Biochemist: This site on a WYL domain-containing protein from Aneurinibacillus poses a chemical problem: covering greasy side chains on its strands while accommodating the charged ones nearby. The binder is a nanobody, and both chains are numbered sequentially, with no antibody scheme.

The target is: MMNLFTYLGRTVEIIYLNGNGELSQRKIRLLSVKDGRIRAYCFKRRATRYFSVKNVLAMRPVNEKQVS

The starting design is: QVQLVESGGGLVQTGGSLRLSCAASGRTDSIYYIGWFRQAPGKEREFVSSILWDDGRTFYANSVKGRFTISRDNAKNTVYLQMNSLKAEDTAVYYCAAILRNRPFRSKGNIIDYWGQGTQVTVSS

Predicted starting complex, target first:
Amino acid sequence: MMNLFTYLGRTVEIIYLNGNGELSQRKIRLLSVKDGRIRAYCFKRRATRYFSVKNVLAMRPVNEKQVS
Amino acid sequence: QVQLVESGGGLVQTGGSLRLSCAASGRTDSIYYIGWFRQAPGKEREFVSSILWDDGRTFYANSVKGRFTISRDNAKNTVYLQMNSLKAEDTAVYYCAAILRNRPFRSKGNIIDYWGQGTQVTVSS
Repeated sequence: MMNLFTYLGRTVEIIYLNGNGELSQRKIRLLSVKDGRIRAYCFKRRATRYFSVKNVLAMRPVNEKQVS
Repeated sequence: QVQLVESGGGLVQTGGSLRLSCAASGRTDSIYYIGWFRQAPGKEREFVSSILWDDGRTFYANSVKGRFTISRDNAKNTVYLQMNSLKAEDTAVYYCAAILRNRPFRSKGNIIDYWGQGTQVTVSS
């Protein structure tokens, strides 16, 4: 199991399973993790959103070197 | 390097049952998610059911809840979809889909790593 706390404040990509079983790949910045929920800034939505930890199927850090 | 092969489709009467199989081969130790999707003529492909490898959680579309059961064979990399009380609206091509845990993410497009070829299910009255 990946330790989500090591990614606090970092930008990651996730594969996320919603309650209907639909999958999405999302770019988010982790803000906090509490009670099985992730509060994160979602770059596509340009808004803070909540994600259930148990529904995050994969996570990887994003290399942001190219942007700047 | 994973191949998915569906089987078990066919013609069945309303109220009948079918069991679909999704056999995975190749580097299957990385499988994280197996899902079933279906596409009826003139409609978009839709989610049917899925199973997570790590904790065994299952998910169902509302239209199939209580009638379909997804399961896996722990000794083999095979996922089953037991379809009971079939209705005409269940007629579709059914596809198996897989996500691997450590594959590179895609920059755009599909997030599913592998799709099967599809198997036809036809429910007639």

Structural biologist: Every structure and binding outcome here is computed, not measured. Each step edits the parent, the best design so far.

Biochemist: Does Y33W show enhanced affinity over the starting design?

Structural biologist: No, predicted affinity is diminished. The binder's Tyr33, in CDR1, rests on the target's Leu23. With tryptophan no reliable pose emerges, perhaps because the double ring is too bulky.

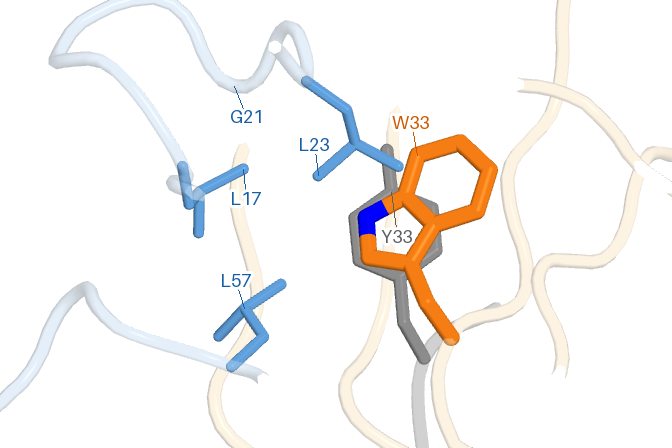
Y33W near the target's Leu23 and Leu57, with the old side chain gray, the new orange and target residues blue. In every panel, a dashed line is a polar contact in that particular model; the discussion ignores those that don't recur across predictions.

Biochemist: Would Y33M/I99L/R101K hurt the binder's grip?

Structural biologist: Yes, predicted binding weakens, and placement becomes uncertain. Tyr33 and CDR3's Ile99 both cover the target's Leu23, while Arg101 has no steady partner. Reshaping that cover may be the cost.

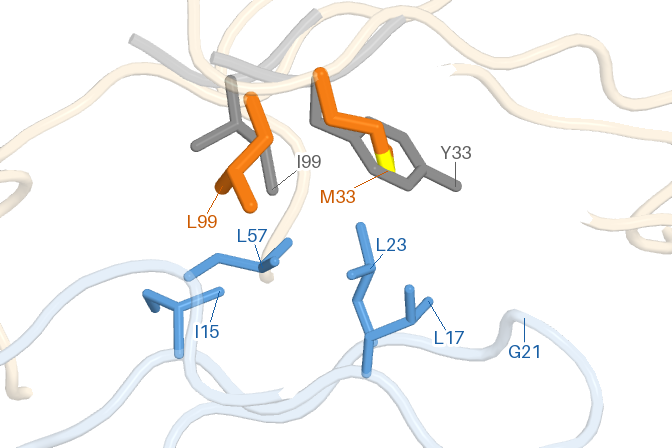
Y33M and I99L on the parent's pose, near the target's Leu23.

Biochemist: Is Y33R/L52P/F105W expected to be affinity-enhancing or affinity-reducing?

Structural biologist: Expected to be reducing, with no dependable pose. It puts charge beside the target's Leu23, proline where CDR2's Leu52 meets Leu17 and Leu57, and extra bulk where CDR3's Phe105 lies. Any could be responsible.

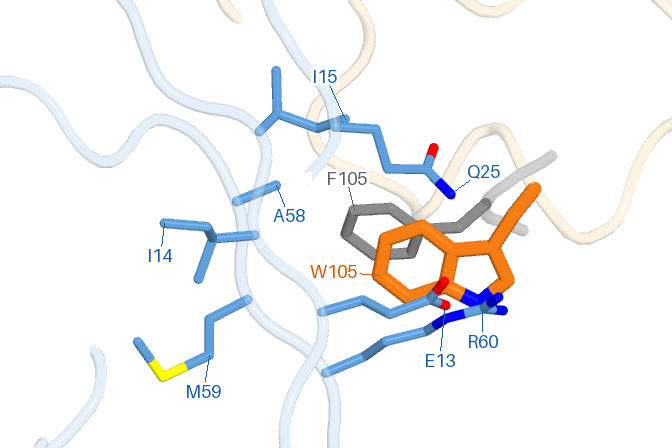
F105W on the parent's pose, near the target's Ile15 and Arg60.

Biochemist: How would binding shift with Y32F/F59Y/F105L?

Structural biologist: It would probably not shift. Phe32 keeps the target's Leu57, and CDR2's Tyr59 adds Gly19 to Leu17 and Gly21. Phe105 spreads across the strands, from Glu13 to Arg60, whereas leucine keeps only Arg60. That broad contact may be dispensable, or the other edits compensate.

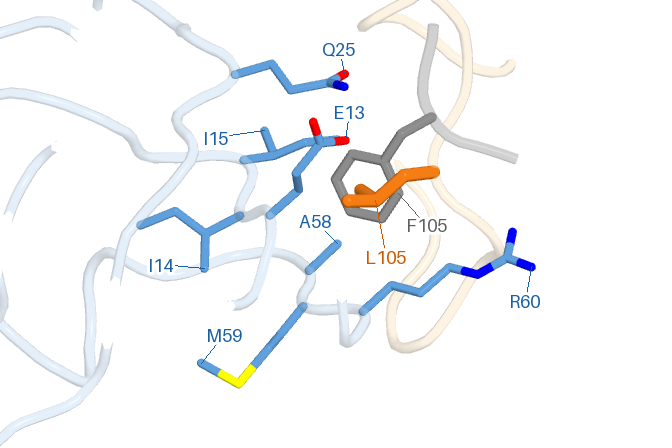
F105L near the target's Ile15, Met59 and Arg60.

Biochemist: Does I99V/F105Y/I111R show enhanced affinity?

Structural biologist: No, it is predicted to be diminished, and the pose is unresolved. Valine shortens a contact with the target's Leu23, and position 105 gains a hydroxyl. CDR3's Ile111 lies against Ile15 and Leu23, plausibly poor surroundings for arginine.

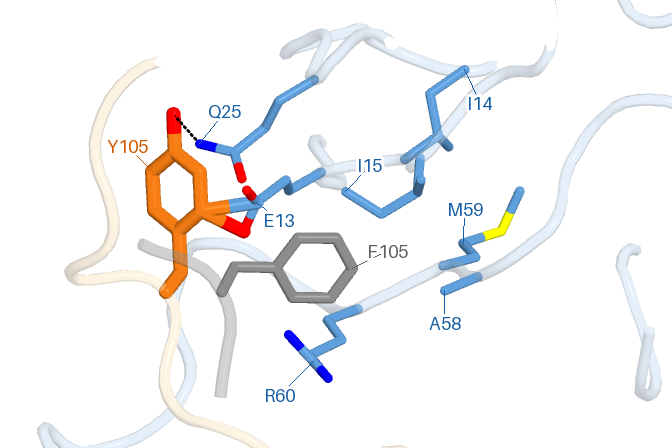
F105Y near the target's Glu13, Ile15 and Arg60.

Biochemist: Would Y33G/F59L/R106F hurt the grip?

Structural biologist: Yes, modelled binding weakens, without a settled pose. Rings leave the target's Leu23 and Leu17, and CDR3's Arg106, whose backbone hydrogen-bonds to Gln25, is replaced. Their effects cannot be separated.

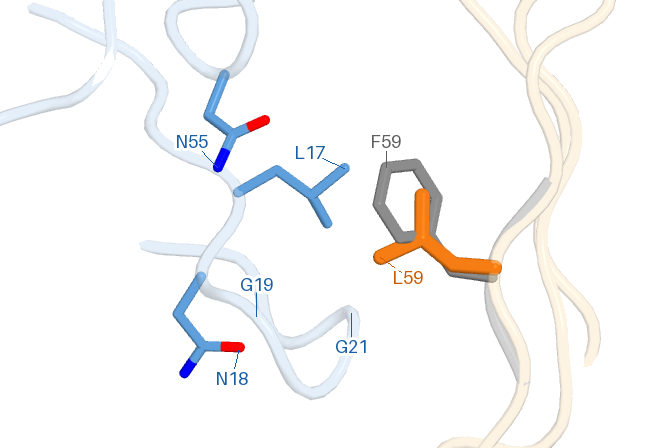
F59L on the parent's pose, near the target's Leu17 and Gly21.

Biochemist: Is Y32R/Y33F/R106Y expected to enhance or reduce affinity?

Structural biologist: Expected to enhance it, so this becomes the parent. The pose shifts: Phe33 and Ile99 now reach the target's Leu57 as well as Leu23, and Tyr106 trades the Gln25 hydrogen bond for packing on Arg60. Arg32 only grazes Leu57, Phe105 leaves Glu13 through Ile15, and the binder's Arg103 nears the like-charged Arg60. Better coverage of the leucines may outweigh those costs.

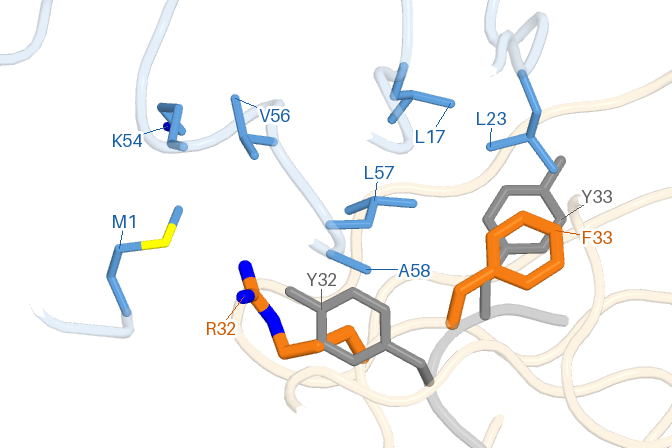
Y33F and Y32R near the target's Leu23, Lys54 and Leu57.

Biochemist: How would binding shift with F33T?

Structural biologist: It would likely weaken greatly, leaving no credible pose. Phe33 bridges the target's Leu23 and Leu57, which a short, polar threonine presumably cannot do.

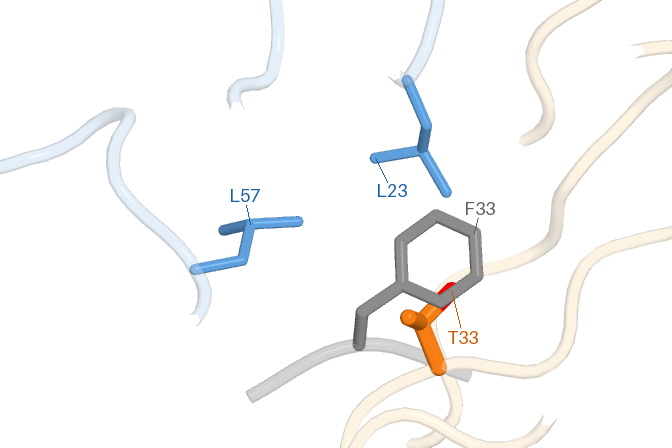
F33T near the target's Leu23 and Leu57.

Biochemist: Does R32L/L100F/K108Q show enhanced affinity?

Structural biologist: No, the prediction is sharply diminished, with placement uncertain. Arg32 and CDR3's Leu100 merely brush the target's Leu57, and Lys108 brushes Gln25. Such light contacts don't explain the loss.

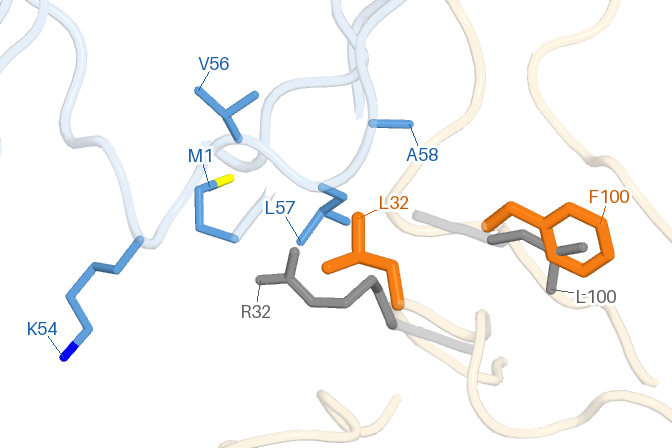
R32L and L100F on the parent's pose, near the target's Leu57 and Ala58.

Biochemist: Would R32M/S107W/I111T hurt the grip?

Structural biologist: Yes, badly, in the prediction, and no clear pose remains. Besides the change at 32, threonine brings polarity to the target's Ile15 and Leu23, while tryptophan might crowd Gln25 and Arg60, which CDR3's Ser107 only skims.

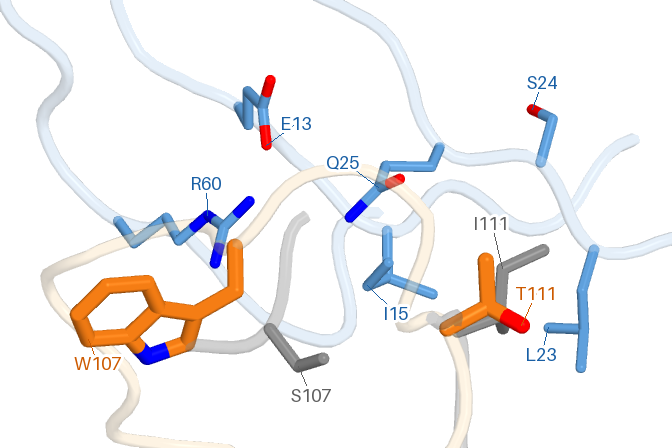
I111T and S107W on the parent's pose, near the target's Ile15, Gln25 and Arg60.

Biochemist: Is L52F/R57I/Y106V expected to enhance or reduce affinity?

Structural biologist: Expected to reduce it greatly, with no trustworthy pose. CDR2's Arg57 hydrogen-bonds to the target's Asn55 and Lys54 backbone, which isoleucine's side chain cannot do. But position 52 also grows and the ring on Arg60 goes, so the cause is unclear.

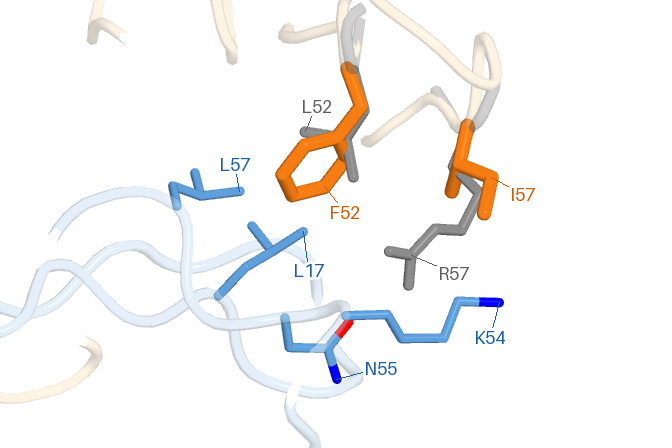
L52F and R57I on the parent's pose, near the target's Leu17, Lys54 and Asn55.

Biochemist: How would binding shift with L100P?

Structural biologist: It would likely weaken, and the pose becomes doubtful. Leu100 hardly meets the target's Leu57 and Ala58, so proline may act by distorting CDR3's backbone.

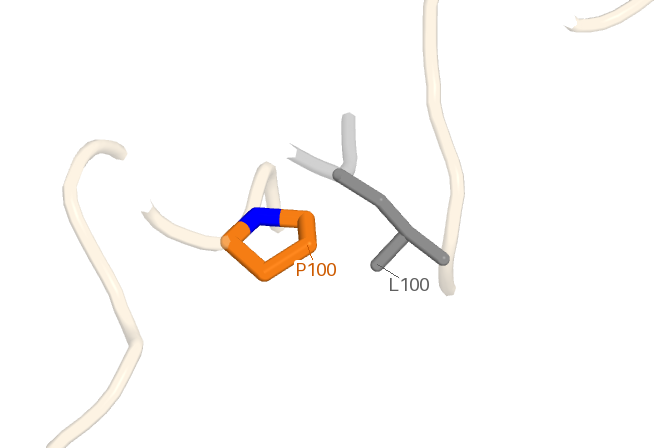
L100P, with no target residue close enough to draw.

Biochemist: Does L52I show enhanced affinity?

Structural biologist: Yes, predicted affinity is enhanced, and the edit carries forward. Ile52 meets the same target residues, Leu17 and Leu57, while Ile99 loses Leu57. The contacts don't explain the gain; isoleucine's branching may fit better or steady the backbone.

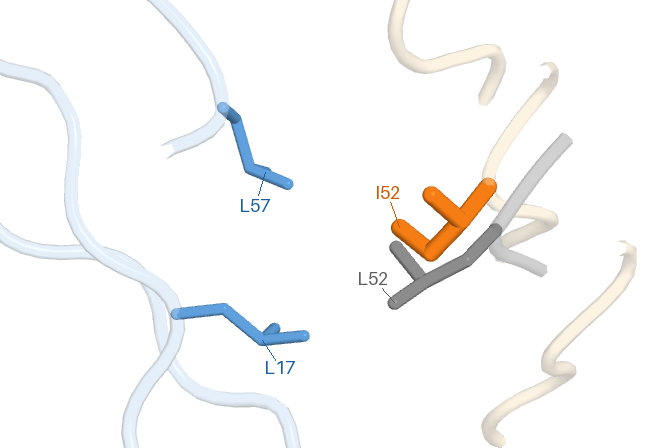
L52I near the target's Leu17 and Leu57.

Biochemist: Would Y106L hurt the grip?

Structural biologist: No, predicted binding holds steady, and the parent stays. Tyr106 lies against the target's Glu13 and Arg60, whereas leucine finds no steady partner. Backbone hydrogen bonds from the binder's Ser107 and Gly109 to Gln25 also go, so this edge seems forgiving.

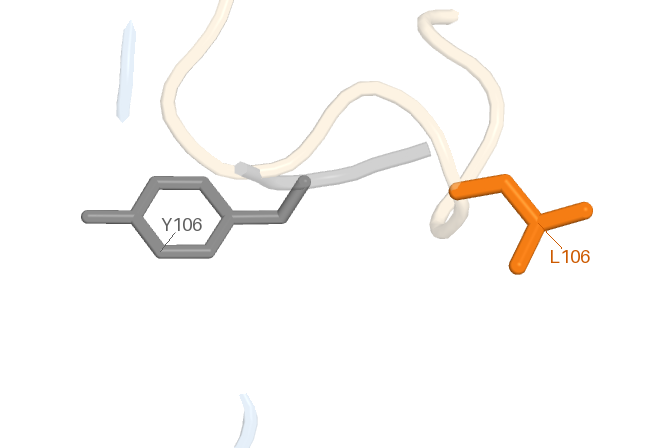
Y106L with the parent laid onto the new pose, and no target residue close enough to draw.

Biochemist: Is R32A/F33Y/N102Y expected to enhance or reduce affinity?

Structural biologist: Expected to enhance it, giving a new parent. Ala32 keeps the target's Leu57, and Tyr33 keeps both Leu23 and Leu57. CDR3's Asn102 only grazes Met59, but Tyr102 lies against Met2 and hydrogen-bonds to its backbone. That foothold may offset losing Arg103's salt bridge to Glu13 and the backbone bonds to Gln25, though no edit is isolated.

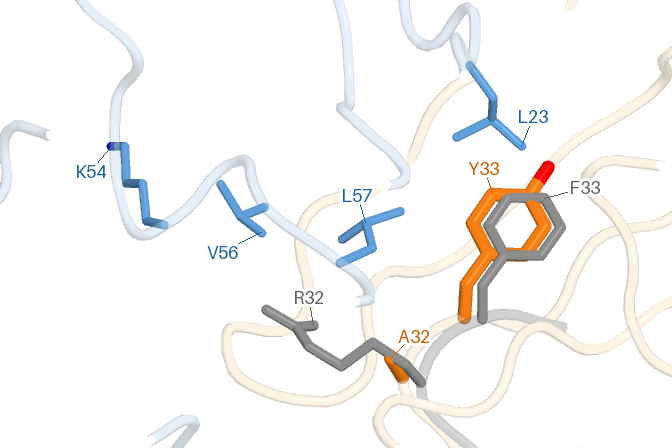
F33Y and R32A near the target's Leu23 and Leu57.

Biochemist: How would binding shift with Y33L/Y106H/I111V?

Structural biologist: It would likely weaken. Leu33 still meets both target leucines, but His106 lets go of Arg60, and Val111 loses Ser24 while keeping Ile15 and Leu23. Smaller side chains may simply cover less surface.

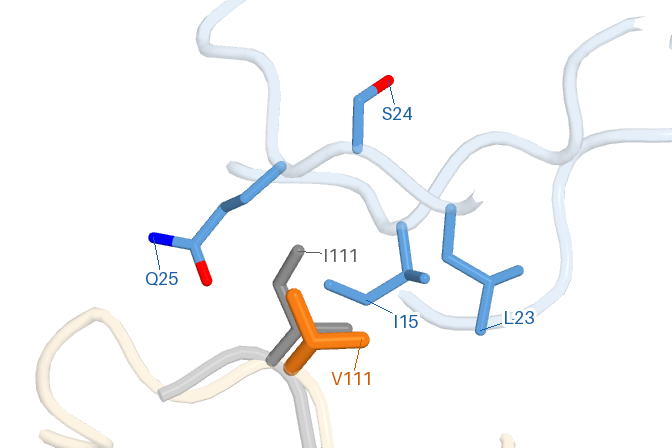
I111V near the target's Ile15, Leu23 and Ser24.

Biochemist: Does I112M show enhanced affinity?

Structural biologist: No, predicted affinity is comparable, so the parent stays. Either side chain at this CDR3 position only skims the target's Leu23.

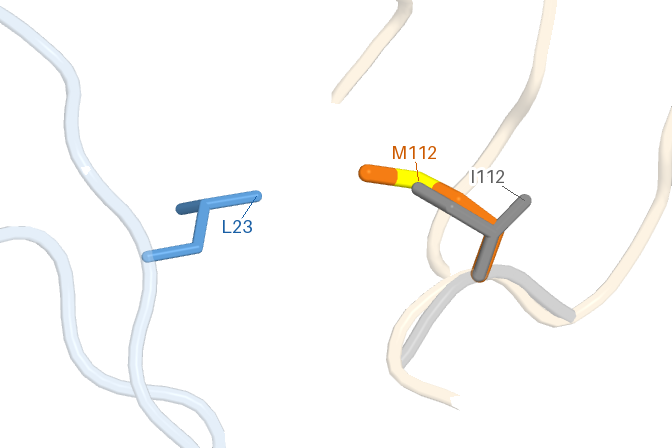
I112M near the target's Leu23.

Biochemist: Would I112W hurt the grip?

Structural biologist: Yes, predicted binding weakens. Tryptophan makes fuller contact with the target's Leu23, but the binder's Ile111 loses Ser24, suggesting that the bulk displaces its neighbour.

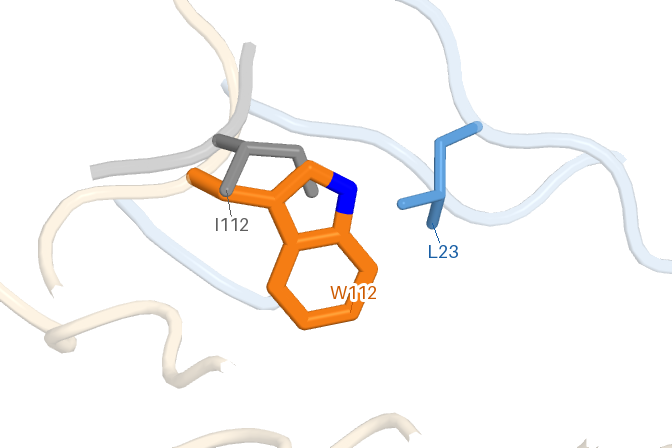
I112W near the target's Leu23.

Biochemist: Is Y33I expected to enhance or reduce affinity?

Structural biologist: Expected to reduce it greatly, with no reliable pose. Tyr33 spans the target's Leu23 and Leu57. Isoleucine is greasy but, like threonine, short and branched near the backbone, so shape seems to matter.

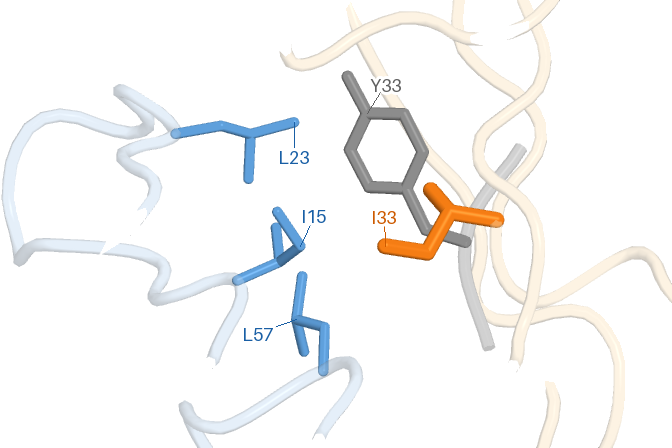
Y33I near the target's Ile15, Leu23 and Leu57.

Biochemist: Which design is best overall?

Structural biologist: The one carrying Y32A/L52I/N102Y/R106Y. It is predicted to bind far better than the start, with moderate confidence in its interface.

Its sequence is: QVQLVESGGGLVQTGGSLRLSCAASGRTDSIAYIGWFRQAPGKEREFVSSIIWDDGRTFYANSVKGRFTISRDNAKNTVYLQMNSLKAEDTAVYYCAAILRYRPFYSKGNIIDYWGQGTQVTVSS

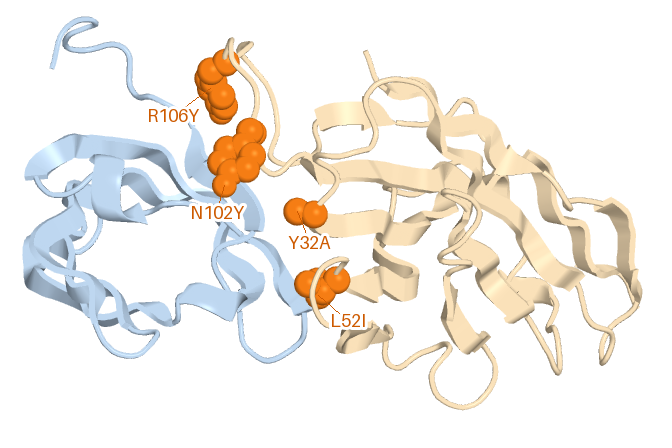
The final complex, target pale blue and binder pale orange, with side chains that differ from the start as orange spheres.

Biochemist: What does this target want from a binder?

Structural biologist: The predictions favor well-fitted nonpolar cover for its Ile15, Leu17, Leu23 and Leu57. That means tyrosine or phenylalanine at binder position 33 and isoleucine at 52, supported by Phe59, Ile99 and Ile111, which are never tested alone. Alanine suffices at 32.

Around the rim, the best model has the binder's Arg57 hydrogen-bonding to Lys54 and Asn55, Tyr102 holding Met2, and Arg101 meeting Met2 and the Met59 backbone. The target's Arg60 takes a salt bridge from Asp113 and packing from Tyr106, though leucine is tolerated at 106.

The predictions disfavor tryptophan at 33 or 112, threonine or isoleucine at 33, and proline at 100. Polar replacements at 111 and removal of Arg57 also look risky, but that evidence comes only from combined edits.